# Mutations at a nanobody interface with an Algibacter DUF4760 protein

The site on this DUF4760 domain-containing protein from Algibacter is a largely helical surface where charged and polar side chains lie among nonpolar ones. A binder must cover the nonpolar groups while replacing the hydrogen bonds that their neighbors would otherwise make with water. All structures and binding effects described here are computed, and none is measured.

Target sequence: MGTYWLITAIILGAIFTYLNNQKKFVDSFYKNLTDEQLYKETIIILNKILALHDKNSDFIYSGLEDYDDLKQTISVYKESLIKYNFETILKLRSDFAPTGLFQELSIQNEWTEAYTELVDKFNIIYNTIEERLKNYS

Starting nanobody sequence: QVQLVETGGGLVQPGGSLKLSCAASGSIVSDYASGWYRQAPGKQRELVATMLTSGIAISEDSVKGRFTISRDNAKNTVYLQMNSLKPEDTAVYYCNALITTPRLTHYWGQGTQVTVSS

Structure prediction before any mutation:
Amino acid sequence: MGTYWLITAIILGAIFTYLNNQKKFVDSFYKNLTDEQLYKETIIILNKILALHDKNSDFIYSGLEDYDDLKQTISVYKESLIKYNFETILKLRSDFAPTGLFQELSIQNEWTEAYTELVDKFNIIYNTIEERLKNYS
Amino acid sequence: QVQLVETGGGLVQPGGSLKLSCAASGSIVSDYASGWYRQAPGKQRELVATMLTSGIAISEDSVKGRFTISRDNAKNTVYLQMNSLKPEDTAVYYCNALITTPRLTHYWGQGTQVTVSS
Repeated sequence: MGTYWLITAIILGAIFTYLNNQKKFVDSFYKNLTDEQLYKETIIILNKILALHDKNSDFIYSGLEDYDDLKQTISVYKESLIKYNFETILKLRSDFAPTGLFQELSIQNEWTEAYTELVDKFNIIYNTIEERLKNYS
Repeated sequence: QVQLVETGGGLVQPGGSLKLSCAASGSIVSDYASGWYRQAPGKQRELVATMLTSGIAISEDSVKGRFTISRDNAKNTVYLQMNSLKPEDTAVYYCNALITTPRLTHYWGQGTQVTVSS
């Protein structure tokens, strides 16, 4: 009984350490990107989201009318991100929030596994940009 | 609020040209993205062209080389120049304004009919 508890605790400790080191590595990678690279990474996320849809995709709960609305919206987001517009970063944070545009699209169009990866990347990008804006003031 | 009024629709022969206008009021047309959509009877509405805030014009593949969106800031108006018109271009044409921040907001005109027939 005591031996199994000790072995379990060691395994859980090793898993926690591994996961924490992976998080630290990913965070460090994004923290070393330039502002240009962070905004470019955000554009890559948007291109991936667009590529997950077509004219037959379901938009009924998203607030978008159809695929062409998504396409036009993404084009406008990308234009503003090329200019480092932080208001678009704030809008994207709400799009990735619970019941936001991208979460609703992921559920309706069955890409929730991809959504998890994309939101995690965006959250790191957002936190990095936000921290830099605090330091500039 | 942004108000949009389309004009310039009508009947035209195949191969002809037509220029649509979308006059905006309650807003400055260069502060947001503008677009043209069309909807033929029994079909889904489709994007035709987009004018980004910077003045970059994008024509969709279905009309690339034939339709051109442009903007006149002094007249607060967006245009769609349609050349080499085909019967397949017959539709109601709508202009829109798209504001993405802080909230996604769409404004639509009432539409103008374009009919391409001999």

Numbering is sequential along each chain and follows no antibody scheme. In the starting model, binder Y37, T50 and N96 hydrogen-bond to target Q72. CDR2 meets target E79, and CDR3 reaches from target D69 across V76 to E87. Each mutant is compared with its parent, the best design at that point.

## CDR1 and CDR2

Consider I28S, which changes a CDR1 residue that has no steady target contact. The mutation is predicted to improve binding and is carried forward. Serine makes no steady contact either, so the contacts do not explain the gain.

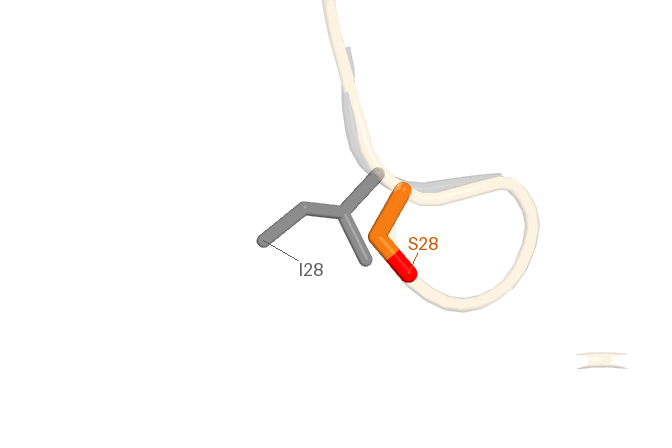
The I28S site has no target residue close enough to draw; close-ups show the old side chain in gray, the new one in orange and target residues in blue. Each close-up shows one of several predicted models, with close polar atoms joined by dashes; some don't hold up in repeat predictions, and the text doesn't count them.

T53S alters a CDR2 residue whose backbone hydrogen-bonds to target E79. Against the parent, it likely ties on binding, and T53 stays. Serine keeps the backbone bond and adds a side-chain bond to E79, while binder S54 gains packing there. The threonine methyl group appears dispensable.

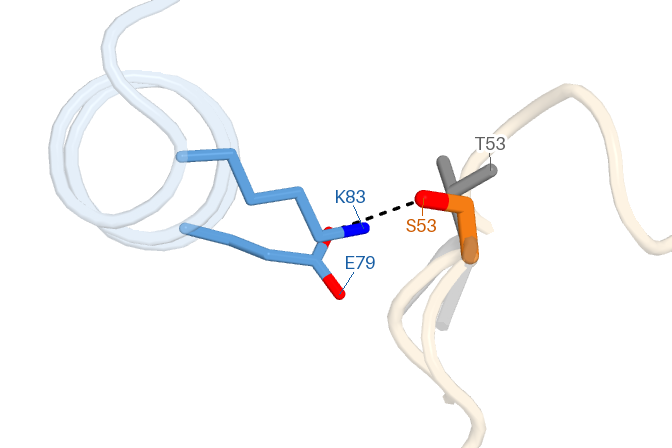
T53S is shown with target E79 and K83.

## CDR3 along the target helix

The N96R mutant replaces an asparagine that hydrogen-bonds to target Q72. It is predicted to be a much weaker binder than the parent and is dropped. The model cannot place it reliably on the target, possibly because arginine is too long for the space beside Q72.

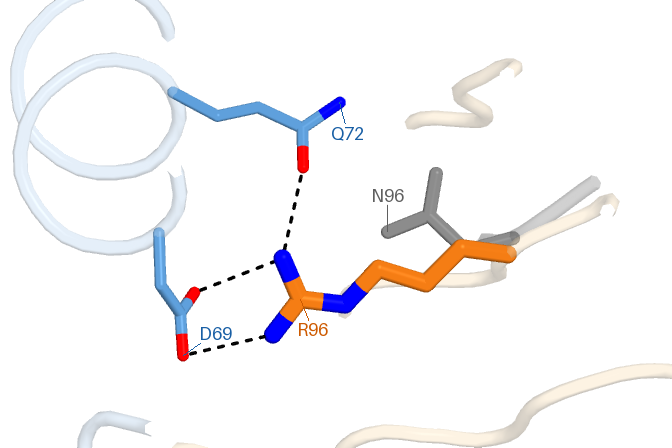
N96R is shown with target D69 and Q72.

Consider H106I, which removes a histidine that hydrogen-bonds to target D69 and rests against it. Predicted binding worsens sharply, and the parent stands. No dependable bound arrangement emerges. A plausible cause is that isoleucine offers the carboxylate no hydrogen-bond donor.

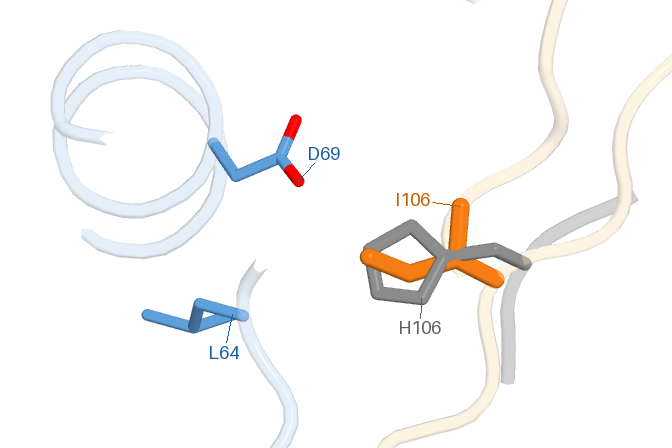
H106I is shown with target L64 and D69.

T100F puts an aromatic ring where threonine lies against target V76 and Y77. Against the parent, it likely loses heavily on binding, so T100 stays. The mutant's position on the target is uncertain. Although the neighbors are largely nonpolar, the ring may need more room than they allow.

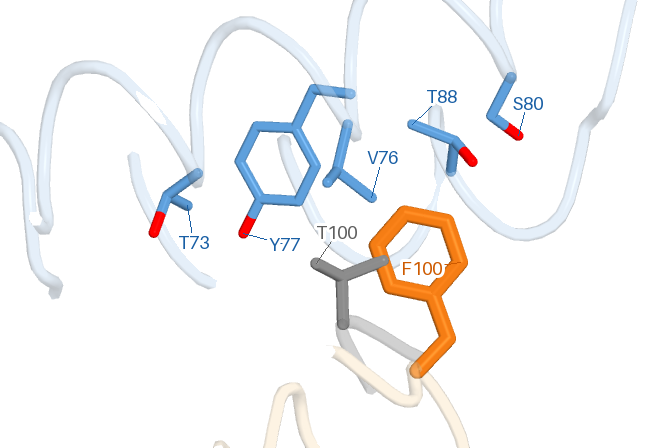
T100F is shown with target T73, V76, Y77, S80 and T88.

The H106R mutant replaces the histidine that touches and hydrogen-bonds to target D69. It is predicted to be the stronger binder and becomes the parent. Arginine lies against D69, forms a salt bridge with it, and hydrogen-bonds to its backbone and to target Q72 and T73. Binder Y37 also gains a hydrogen bond to D69, and binder L98 reaches target V76. Together with the isoleucine result, this suggests that the position rewards hydrogen-bond donors, especially a long, positively charged one.

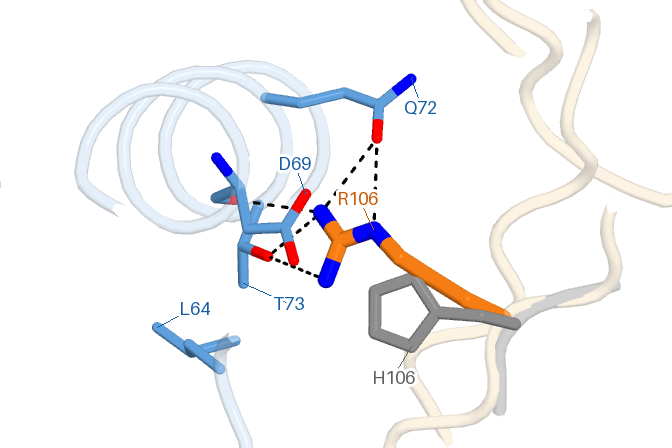
H106R is shown with target L64, D69, Q72 and T73.

## The edge of CDR1

Consider S34L, which enlarges a residue that only grazes target Q72. Predicted binding is about unchanged, and S34 stays. Leucine also just brushes Q72, although binder T53 gains a hydrogen bond to target E79. Neither side chain at position 34 seems to engage the target enough to matter.

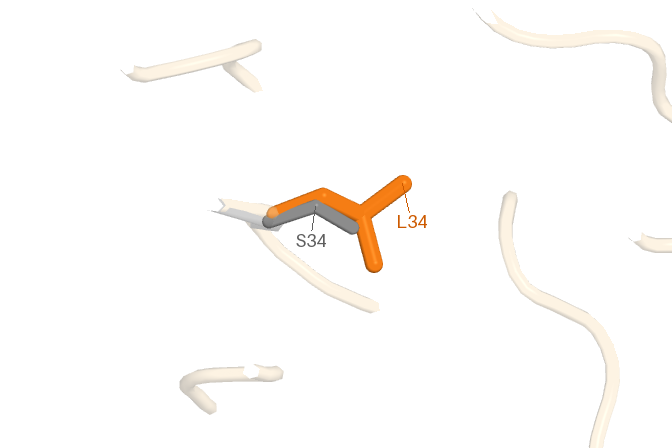
S34L is shown, with no target residue near enough to draw.

## The stem and tip of CDR3

L98V shortens a side chain that covers target Q72, T73 and V76. Against the parent, it likely loses by a wide margin and is discarded. Valine reaches only Q72. Binder T101 also loses its packing with target K91, and binder R106 loses its salt bridge to target D69. Leucine's reach may therefore help seat the whole loop.

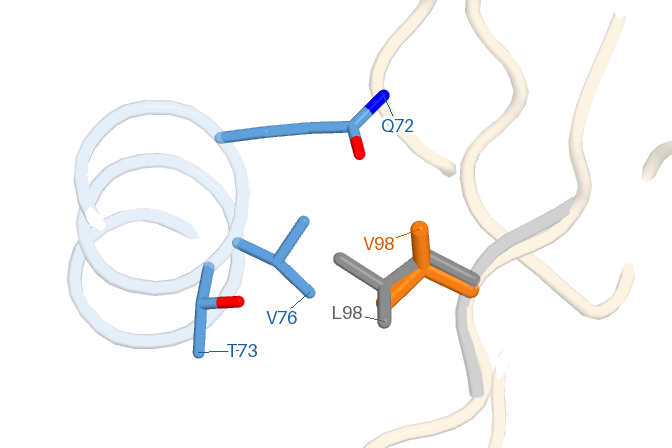
L98V is shown with target Q72, T73 and V76.

The T101K mutant changes a threonine nestled against target E87 and K91. It is predicted to bind far more weakly, so T101 stays. Lysine makes only glancing contact with E87, and binder T100 loses its packing with target V76. Any attraction to E87 may be outweighed by lysine's length or by repulsion from K91.

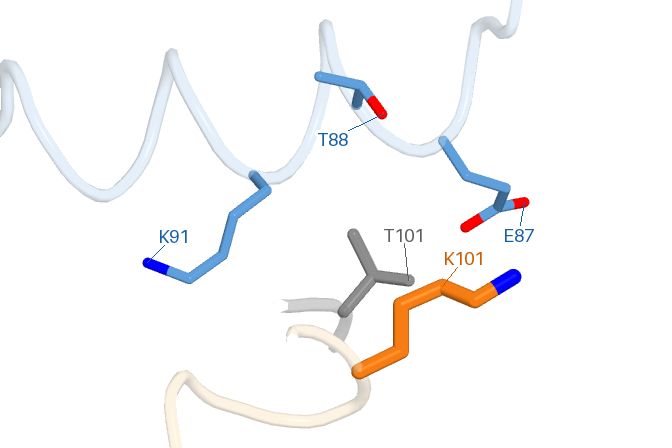
T101K is shown with target E87, T88 and K91.

Consider N96S, which puts a smaller polar residue in place of the asparagine bonded to target Q72. Predicted binding falls steeply, and N96 is retained. Serine scarcely reaches Q72. Binder T50 gains packing and a hydrogen bond there, but binder L98 and L104 lose their packing with target V76 and T73, respectively. Binder R106 also loses its bond to the target D69 backbone. Since arginine fares badly too, asparagine probably supplies a hydrogen bond at a well-matched length.

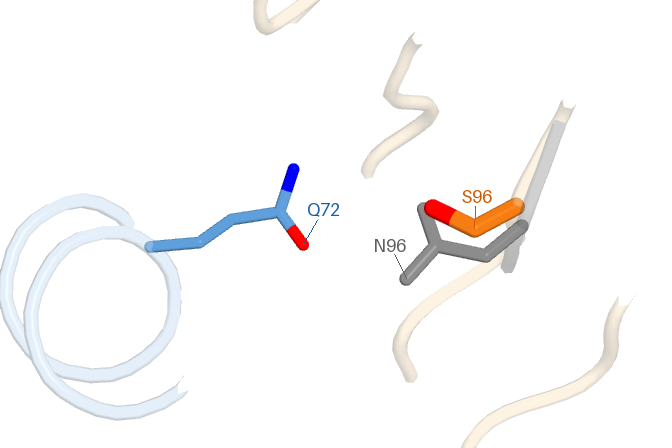
N96S is shown with target Q72.

T101N substitutes a neutral amide for the threonine lying against target E87 and K91. Against the parent, it likely loses on binding and is not kept. Asparagine only skims target E87, T88 and K91. The penalty is smaller than with lysine, but both mutants loosen the packing, which suggests that threonine's compact, branched shape matters.

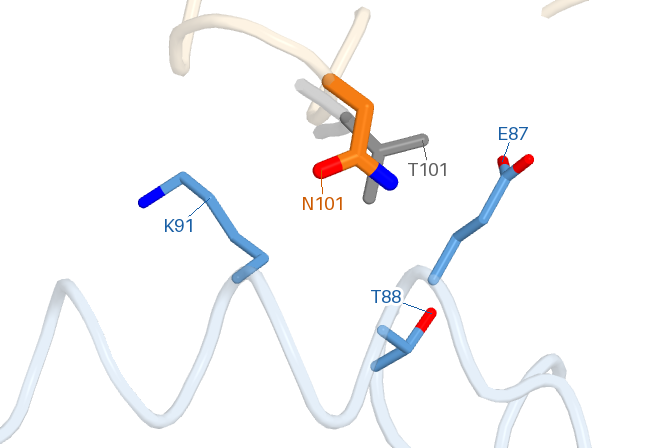
T101N is shown with target E87, T88 and K91.

The L104I mutant moves the branch point of a side chain that contacts target T73. It is the stronger binder in the prediction and becomes the parent. Isoleucine keeps the T73 contact and adds target L64 and K91. Its shape probably fits better against L64 and the hydrocarbon portion of K91, with no added bulk.

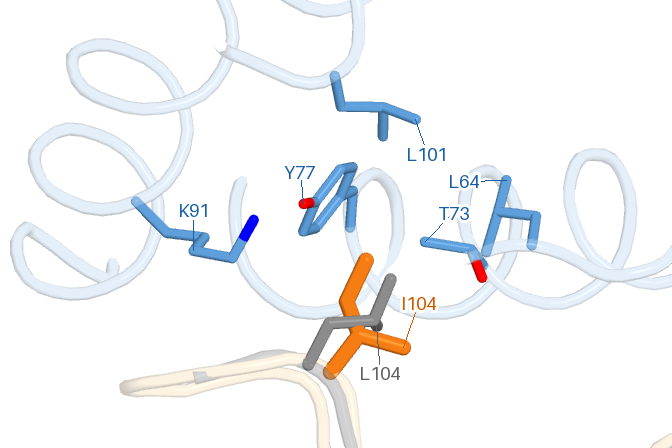
L104I is shown with target L64, T73, Y77, K91 and L101.

Consider P102W, which replaces a proline in faint contact with target K91. The mutation is predicted to weaken binding greatly and is dropped. Tryptophan engages K91 no better, binder T101 and I104 both lose their packing there, and binder T100 loses target V76. Proline may hold the loop in a shape that positions these neighbors, though tryptophan's bulk could also be responsible.

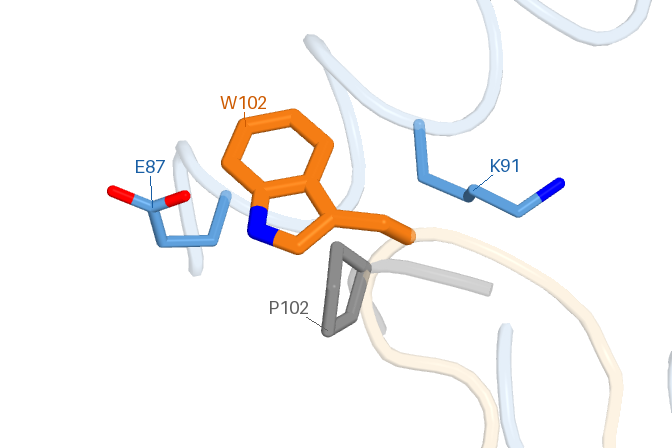
P102W is shown with target E87 and K91.

L98M changes the leucine that, in this parent, rests on target Q72 and V76. Against the parent, it likely loses a great deal of binding, and L98 stays. Methionine touches both residues and adds target T73, so the contacts do not account for the loss. Its flexible chain may cost more to immobilize, while leucine may offer a balance of reach and shape that both methionine and valine lack.

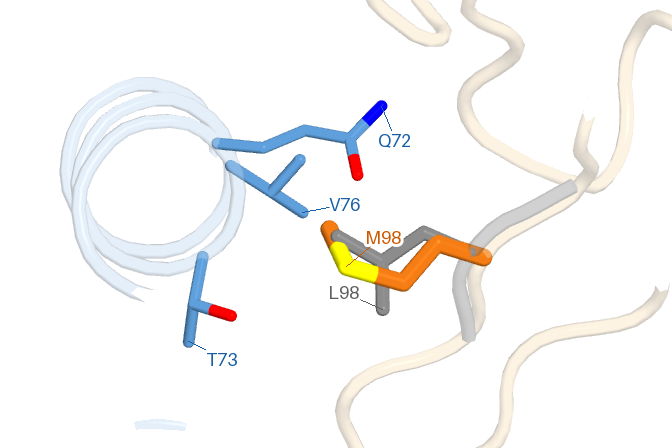
L98M is shown with target Q72, T73 and V76.

## The base of CDR2

The T50I mutant replaces a threonine that now only brushes target Q72. It is predicted to be a weaker binder than the parent and is not kept. Isoleucine presses against Q72, but binder framework residues L47 and E60 lose their packing with target Q72 and K71, respectively. The larger, nonpolar side chain may gain its contact at the framework's expense.

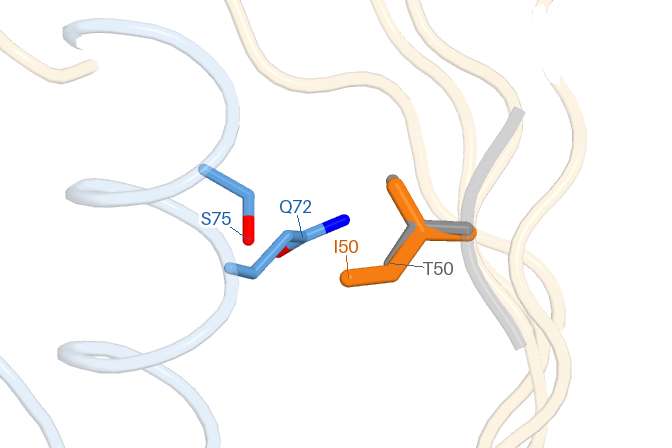
T50I is shown with target Q72 and S75.

## The whole interface

The best design overall is I28S/L104I/H106R. It is predicted to bind far better than the starting nanobody, and its interface is modelled with confidence.

Final sequence: QVQLVETGGGLVQPGGSLKLSCAASGSSVSDYASGWYRQAPGKQRELVATMLTSGIAISEDSVKGRFTISRDNAKNTVYLQMNSLKPEDTAVYYCNALITTPRITRYWGQGTQVTVSS

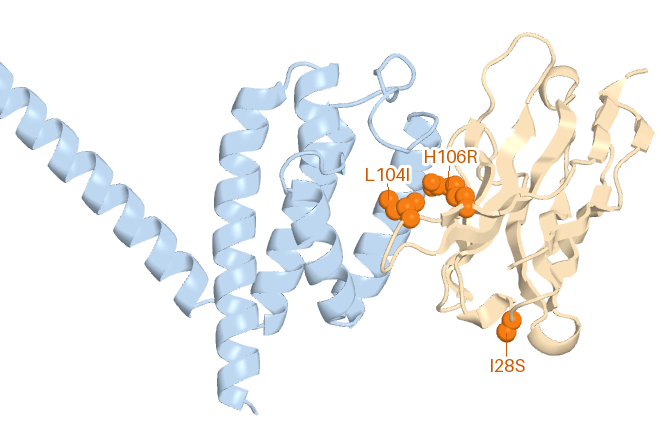
The final complex is shown with the target in pale blue, the binder in pale orange and the I28S/L104I/H106R side chains as orange spheres.

The predictions favor a polar network around target D69 and Q72, supplied by arginine at binder position 106 and asparagine at 96. Beside it, they favor closely fitted CDR3 side chains: leucine at 98 and threonine at 100 over target V76, threonine at 101 against target E87 and K91, proline at 102, and isoleucine at 104 against target L64, T73 and K91. Serine is preferred to isoleucine at binder position 28, for reasons that remain unclear.

Binder framework residues Y37, R45, L47 and E60 add hydrogen bonds and salt bridges between target D66 and Q72, although no mutant tests them. CDR2 holds target E79 partly through its backbone and accepts serine or threonine at 53.

The predictions argue against much bulkier residues at binder positions 96 and 100–102, shorter ones at 96 and 98, methionine at 98, asparagine at 101, and isoleucine at 50 or 106. Extra contacts alone do not ensure better predicted binding, and the favored interface mutations add them while preserving those already in place.